The target is a putative 4-hydroxy-4-methyl-2-oxoglutarate aldolase from Gammaproteobacteria.

Target sequence: MMNNAVLLSTETISLLKKLGAATVYEAQGAFGALDSGIKPLSPDMKMVGPAFTLDMRPGDNLLLHYALLHANPGDVLVVDCKGFMEAGVWGDVLTTQAMTLELAGILVNGAVRDAQTIIDLQFPTFARGLSIKGTSKLQPGEINVPVAIGGCVIHPGDIVIGDRDGVVIVPPATLEIAIAHSIAREEKRNLN

Starting minibinder sequence: DEEIRRLYEELKRIIEERFEEVLENPDFSDEEREDLDDLMDFMAIFLFRVRKGKLPEEIAEKVKKKYRKVLEKYGLEDLLDEV

This is the structural model for those sequences.
Amino acid sequence: MMNNAVLLSTETISLLKKLGAATVYEAQGAFGALDSGIKPLSPDMKMVGPAFTLDMRPGDNLLLHYALLHANPGDVLVVDCKGFMEAGVWGDVLTTQAMTLELAGILVNGAVRDAQTIIDLQFPTFARGLSIKGTSKLQPGEINVPVAIGGCVIHPGDIVIGDRDGVVIVPPATLEIAIAHSIAREEKRNLN
Amino acid sequence: DEEIRRLYEELKRIIEERFEEVLENPDFSDEEREDLDDLMDFMAIFLFRVRKGKLPEEIAEKVKKKYRKVLEKYGLEDLLDEV
């Protein structure tokens, strides 16, 4: 449970980015979309990867530092700050660390900062918005537990697919079916 | 690059130990918290160096001066050679 060792192939990642969040959402039965308040920092950001979840205290980012030691290459950090917007819990320093560790992106139910630097670094970052306000580093939390974000319960290892249109969550057990249905949907669209 | 990986894993292990002690110990001192903060800051610098290559000499000397004591305290002084 603490180790999300399921790796997506480069081909699967590329395919999911091409299909896109909206197509996969519809193809899996119109469920698993996060609410519209979670958006990428720039419209060309795309992310695909298994969720590494964080149940974090509002205004505190100690757990993010700890999570970076445990996340695997290809993971998407899924951070529940309980929607608190008055602290930017993620910025350019943590982004640089995440890129060195080959993480696929981050999703924050809360606020981030250093947006232009993150955009220039091209690290996929999804959040409710921006805040320049600082954080504390005092409070524990839990990694790799289910979190409730944007109207979805996200389990560790769930596949996160994010793009300009939004974020969809796909259970790993049904990923192959969701892909097959997405392809069929795209083929029907192209015949027209 | 095997040496860089070994040094990363050693630093990571020490930070993890300090982190778990901090989280589980209600009597955590200001000094112990400051050490954890310094080690996490150094990890950020080390990962930047891994991504971008060795730091410019002037910056590297400032980093070595700032972090030598905490790295030596935890047996991590070999990391200073890689900045």

All the structures and binding outcomes that follow are computed predictions, not measurements.

## Variant 1

Does F19L+F48A gain or lose affinity relative to the starting design? It is predicted to gain, and becomes the current lead.

On the binder's first helix, Leu19 keeps the phenylalanine's contacts with target Leu62 and Tyr66. On the second, Ala48 only grazes target Thr96, where Phe48 rested. Binder Glu20 settles against target Tyr66 and binder Met43 against target Leu69, while binder Lys12 loses its packing and hydrogen bond with Leu69. Smaller side chains may let the helices seat differently, but neither substitution can take the credit alone.

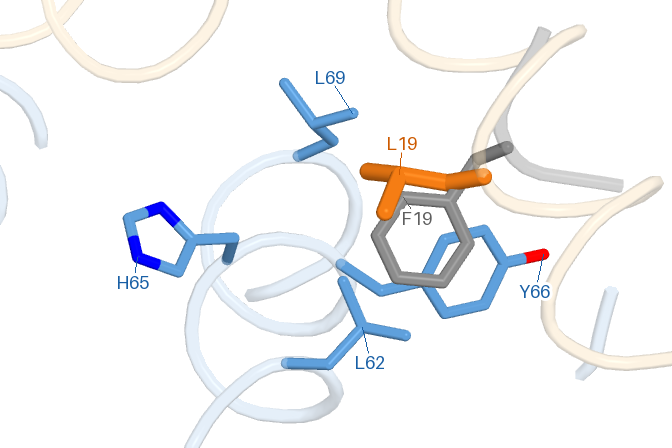
F19L beside target Leu62, His65, Tyr66 and Leu69, with the old side chain gray, the new one orange and target residues blue. Throughout, dashed lines are the polar contacts of just the one model drawn; the description keeps to bonds found in a majority of the models.

## Variant 2

What is the expected binding outcome of L19H? Probably much weaker binding, so Leu19 stays.

The leucine lies against target Leu62 and Tyr66; with histidine, the binder cannot be placed reliably. A polar ring is likely a poor match for this hydrophobic patch.

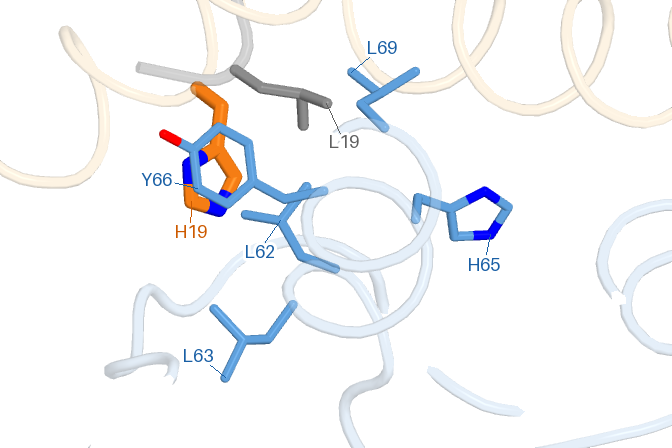
L19H among target Leu62, Leu63, His65, Tyr66 and Leu69.

## Variant 3

How does I15W+E20V affect affinity? Predicted affinity falls sharply, and the pair is dropped.

In the current lead's first helix, Ile15 brushes target Leu69, while Glu20 leans on target Tyr66 and hydrogen-bonds to it. The variant has no dependable binding arrangement. Tryptophan's bulk, valine's inability to make that bond, or both could be responsible.

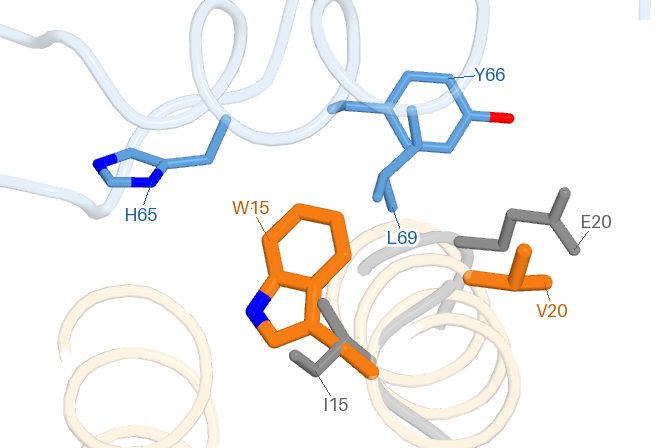
I15W+E20V laid onto the current lead's pose, near target His65, Tyr66 and Leu69.

## Variant 4

Which binds more tightly, E16I+A44H or the current lead? The current lead does, by prediction, and is kept.

Binder Glu16, on the first helix, contacts target Leu69 and hydrogen-bonds to His70. Binder Ala44, on the second, lightly meets target Val93 and Gln97. The new contacts are uncertain, but isoleucine cannot supply that hydrogen bond, and histidine may crowd the alanine's space.

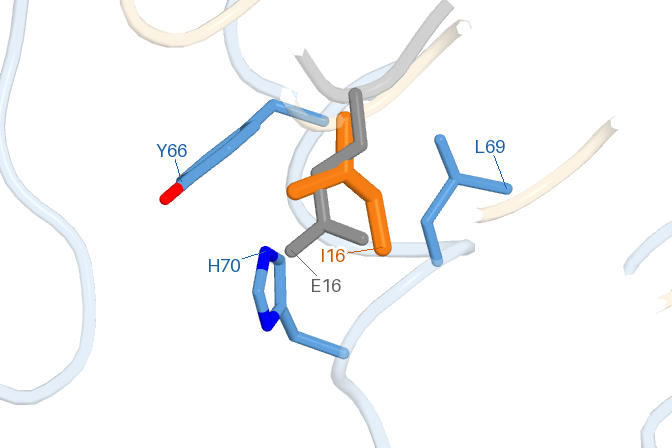
E16I beside target Tyr66, Leu69 and His70.

## Variant 5

With M43Q+K52L, is binding tightened or loosened? Greatly loosened, the modelling suggests, so neither substitution is retained.

In the binder's second helix, Met43 rests against target Leu69 and Lys52 just reaches target Thr96. No convincing complex emerges for the variant. Putting a polar amide beside a leucine could be costly, though its effect cannot be separated from that of K52L.

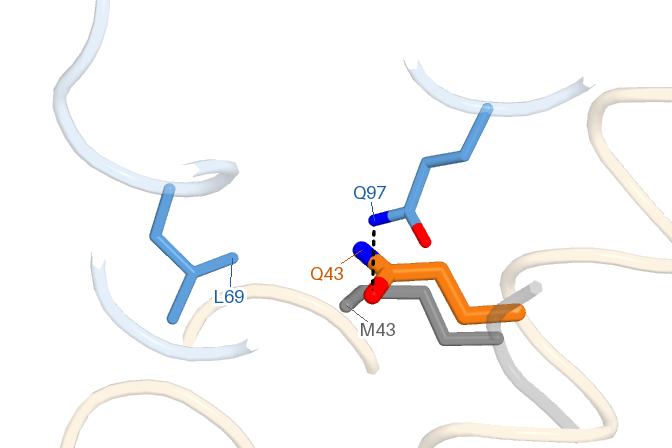
M43Q with target Leu69 and Gln97.

## Variant 6

Is E20W+K52Y predicted to be the better binder? No, it is predicted to be far worse, and is set aside.

Large aromatics replace binder Glu20, which hydrogen-bonds to target Tyr66, and binder Lys52, which skims target Thr96. Where they would sit is unclear. Losing the glutamate's bond is a plausible cost, as is the added bulk.

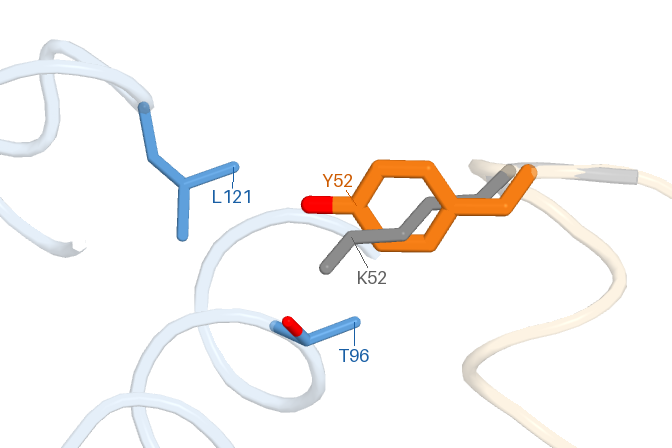
K52Y with target Thr96 and Leu121.

## Variant 7

Does A48G gain or lose affinity? Neither; predicted affinity is about the same, and Ala48 stays.

Alanine makes only glancing contact with target Thr96, and glycine does likewise with Thr96 and Thr100. Binder Asp37 and Ala44 gain contacts with target Lys137 and Gln97, respectively, without evident benefit. The methyl group at binder position 48 seems to matter little.

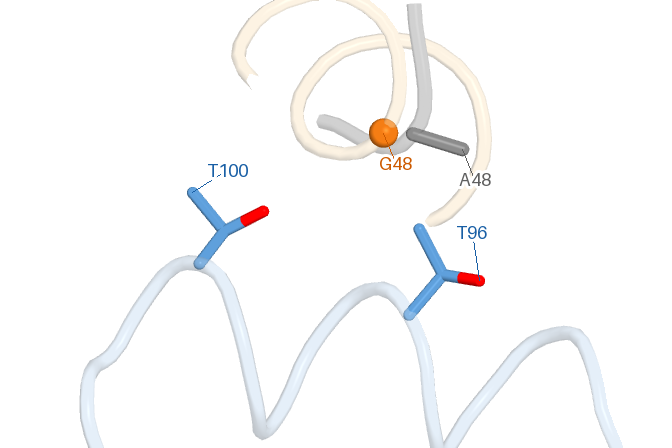
A48G near target Thr96 and Thr100.

## Variant 8

What should we expect from E16W? Probably greatly diminished binding, so the current lead stands.

Binder Glu16 touches target Leu69 and hydrogen-bonds to His70, whereas the tryptophan variant finds no trustworthy placement. Both this and the earlier isoleucine remove the carboxylate, which suggests that target His70 favors a polar partner.

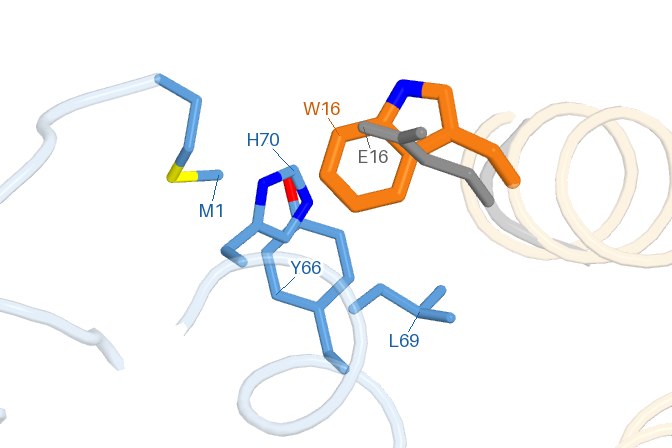
E16W laid onto the current lead's pose, with target Met1, Tyr66, Leu69 and His70.

## Variant 9

What does L23F do to affinity? Computed affinity increases, and this variant becomes the current lead.

Leu23, on the binder's first helix, contacts target Leu63, Tyr66 and the loop residue Pro140. Phenylalanine keeps these and also reaches target Leu62. Its broad ring probably fills the hydrophobic space between helix and loop more completely.

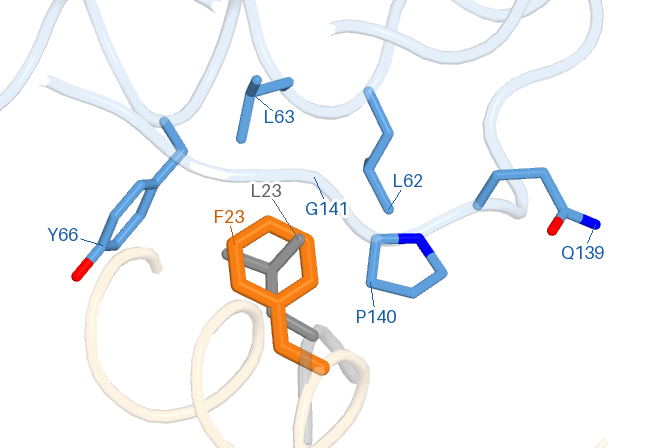
L23F among target Leu62, Leu63, Tyr66, Gln139, Pro140 and Gly141.

## Variant 10

Which holds the target more tightly, K12W or the current lead? The prediction favors the current lead by a wide margin, so Lys12 stays.

This first-helix lysine has only slight contact with target Leu69, yet tryptophan leaves the binding geometry unresolved. So faint a contact hardly explains the loss; perhaps a rigid indole cannot fit where a flexible chain can.

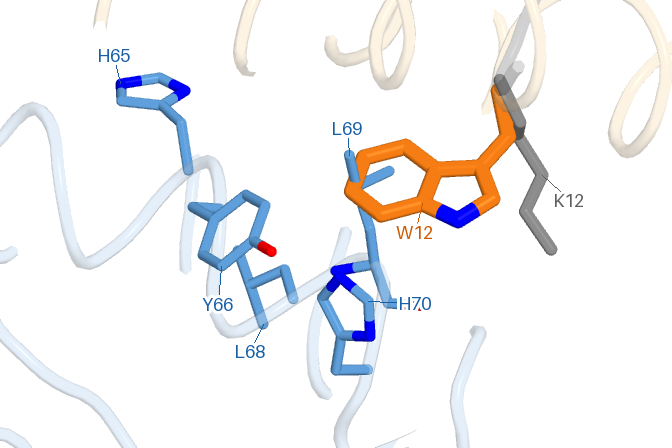
K12W laid onto the current lead's pose, near target His65, Tyr66, Leu68, Leu69 and His70.

## Variant 11

Does E20V alone tighten or loosen binding? It loosens it in the model, and is not kept.

Binder Glu20 both lies against target Tyr66 and hydrogen-bonds to it. The shorter, nonpolar valine scarcely reaches the ring. This isolated substitution supports the idea that glutamate's length and polarity are useful here.

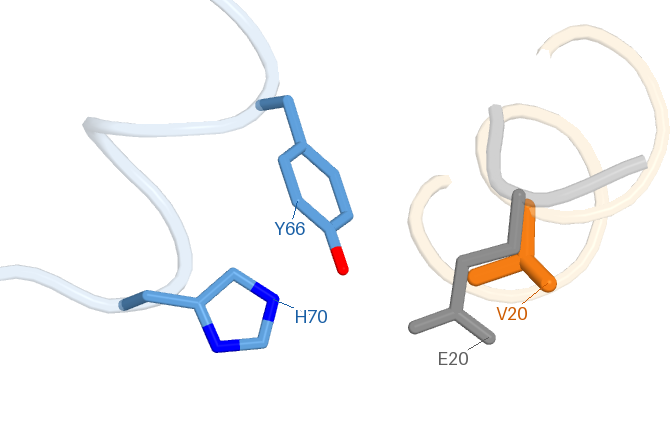
E20V beside target Tyr66 and His70.

## Variant 12

Is F23V+D37T predicted to improve on the current lead? No, it is predicted to bind worse, and is discarded.

Binder Val23 retains target Pro140 but loses the phenylalanine's contacts with Leu62, Leu63 and Tyr66. On the second helix, binder Thr37 meets target His65 and Lys137, where aspartate only brushed Lys137. The binder also sits differently. Lost hydrophobic packing is a likely cause, though the substitutions are not tested separately.

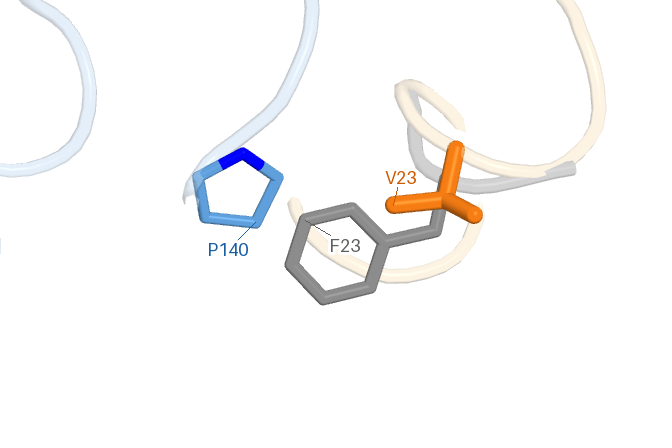
F23V near target Pro140, with the old binder laid onto the new pose.

## Variant 13

Does F23S gain or lose affinity? It is predicted to lose a great deal, so Phe23 remains.

Small, polar serine replaces a ring that spans target Leu62, Leu63, Tyr66 and Pro140, and no reliable docking results. Together with leucine and valine, it suggests that binder position 23 rewards a large hydrophobic side chain.

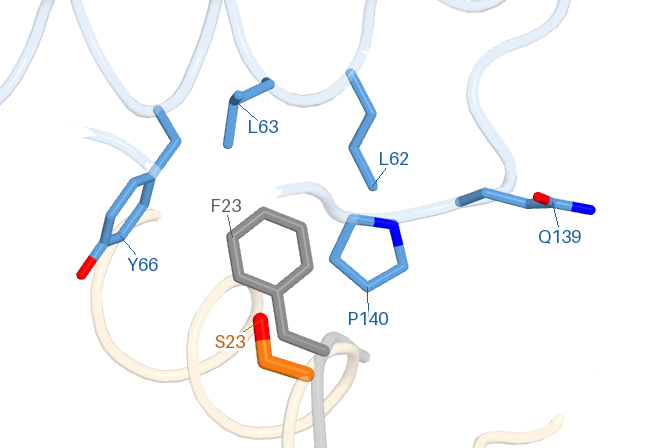
F23S among target Leu62, Leu63, Tyr66, Gln139 and Pro140.

## Variant 14

What is the expected outcome of I15L+F28P? Probably much stronger binding, and the pair is carried into the current lead.

Binder Leu15 nestles against target Leu69, which isoleucine only grazed. Binder Lys12 regains its packing there, while binder Glu16 and Met43 lose theirs. Position 28, in a binder loop, has no lasting target contact before or after. Leucine's shape may fit better and proline may stiffen the loop, but their contributions cannot be told apart.

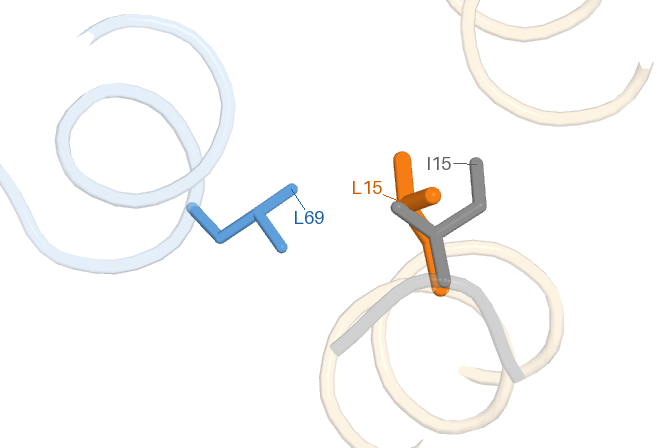
I15L beside target Leu69.

## Variant 15

How does M40I+Y67F affect affinity? It has no discernible predicted effect, and the current lead is unchanged.

On the binder's second helix, Met40 contacts target Leu62 and His65, while isoleucine keeps only His65. Binder position 67, on the third helix, makes no sustained target contact with either ring. The lost Leu62 contact appears tolerable in this pairing.

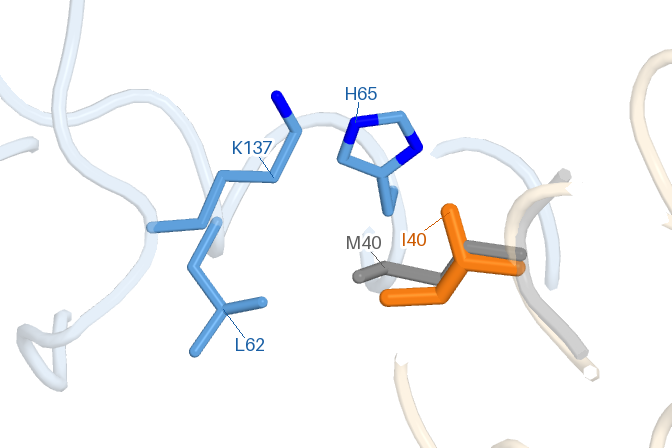
M40I with target Leu62, His65 and Lys137.

## Variant 16

Which binds more tightly, R33Y+K69E or the current lead? The current lead is expected to, and it stays.

Arg33, on the binder's second helix, skims target Lys137 and Leu138. Tyrosine hydrogen-bonds to the Lys137 backbone and rests on Leu138, and binder Asp37 gains a salt bridge to Lys137. Binder position 69, on the third helix, has no steady target partner either way. These contacts do not explain the loss; the shift toward negative charge might contribute.

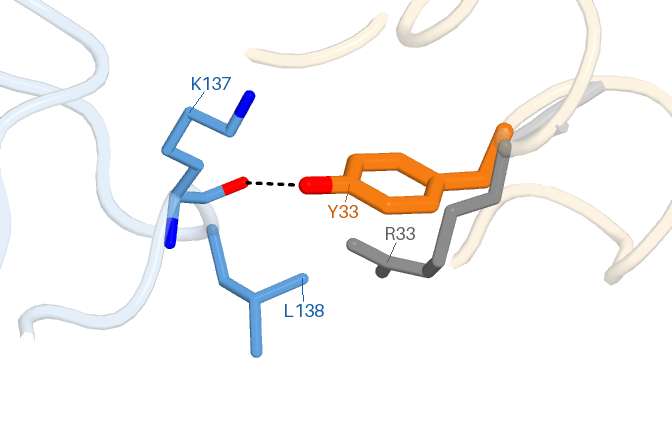
R33Y beside target Lys137 and Leu138.

## Variant 17

With L15W, is binding tightened or loosened? Severely loosened, according to the prediction, so Leu15 is retained.

The leucine fits against target Leu69, whereas tryptophan leaves the binder without a credible position. This echoes I15W+E20V, now with the tryptophan isolated, and suggests there is too little room for an indole.

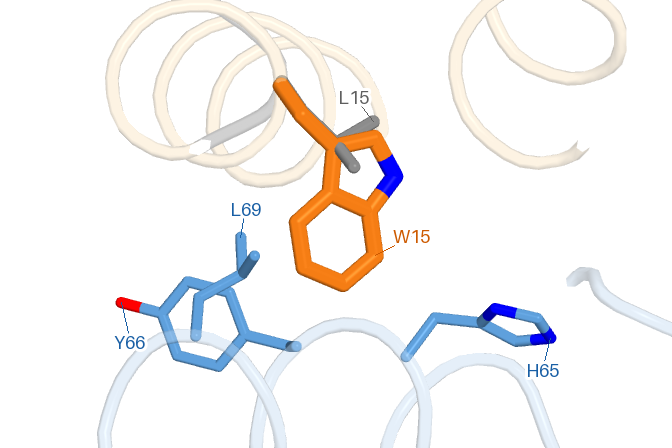
L15W laid onto the current lead's pose, near target His65, Tyr66 and Leu69.

## Variant 18

Is L19M predicted to be the better binder? No, it is predicted to be comparable, and Leu19 stays.

Methionine keeps the leucine's contacts with target Leu62 and Tyr66 and adds His65 and Leu69. Binder Val22 picks up target Leu62 and Leu138, and binder Phe23 reaches target Gln139. However, binder Leu15 and Arg51 lose their packing with target Leu69 and Met99, respectively. The gains and losses may cancel.

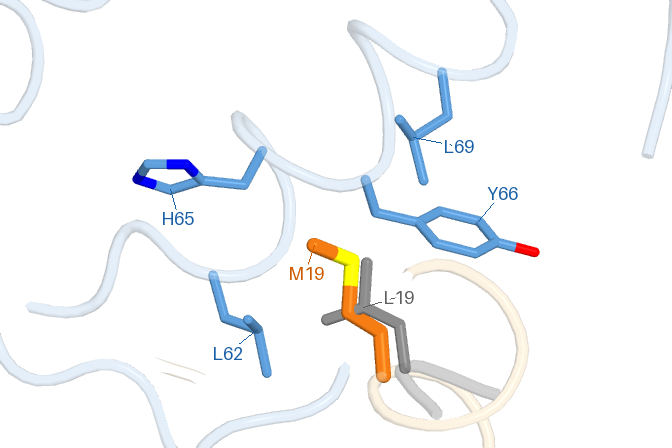
L19M among target Leu62, His65, Tyr66 and Leu69.

## The resulting design

The best design overall is variant 14, carrying I15L+F19L+L23F+F28P+F48A. It is predicted to bind far better than the starting design, with a confidently modelled interface.

Final sequence: DEEIRRLYEELKRILEERLEEVFENPDPSDEEREDLDDLMDFMAIFLARVRKGKLPEEIAEKVKKKYRKVLEKYGLEDLLDEV

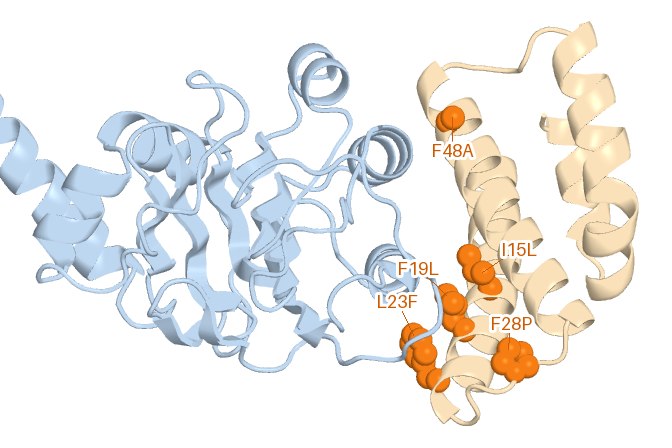
The final complex, with the target pale blue, the binder pale orange and side chains that differ from the start as orange spheres.

The predictions favor a first helix that covers the target's hydrophobic patch with well-sized nonpolar side chains. That means leucine at binder position 15 against target Leu69, leucine or methionine at 19 against target Leu62 and Tyr66, and phenylalanine at 23 between that patch and target Pro140. Polar partners flank these: binder Glu16 hydrogen-bonds to target His70, Glu20 to target Tyr66, and Lys12 to the backbone of target Leu69. Binder Tyr8 adds a contact with target Leu101.

On the binder's second helix, Met40 covers target Leu62 and His65, and Ala44 meets target Gln97. Binder Leu47 lies against target Gln97, Thr100 and Leu101, with a backbone hydrogen bond to Thr100, while binder Val50 and Arg51 meet target Thr100 and Met99, respectively. Positions 47, 50 and 51 are never varied, so their preferences are unknown. A small residue suffices at 48.

The predictions disfavor tryptophan at binder positions 12, 15 and 16, polar residues at 19 and 23, a smaller side chain at 23, and loss of the glutamate at 16 or 20. Extra contacts with the target's Lys137 loop bring no predicted gain in these variants, so the favored approach is a close hydrophobic fit with its flanking hydrogen bonds intact.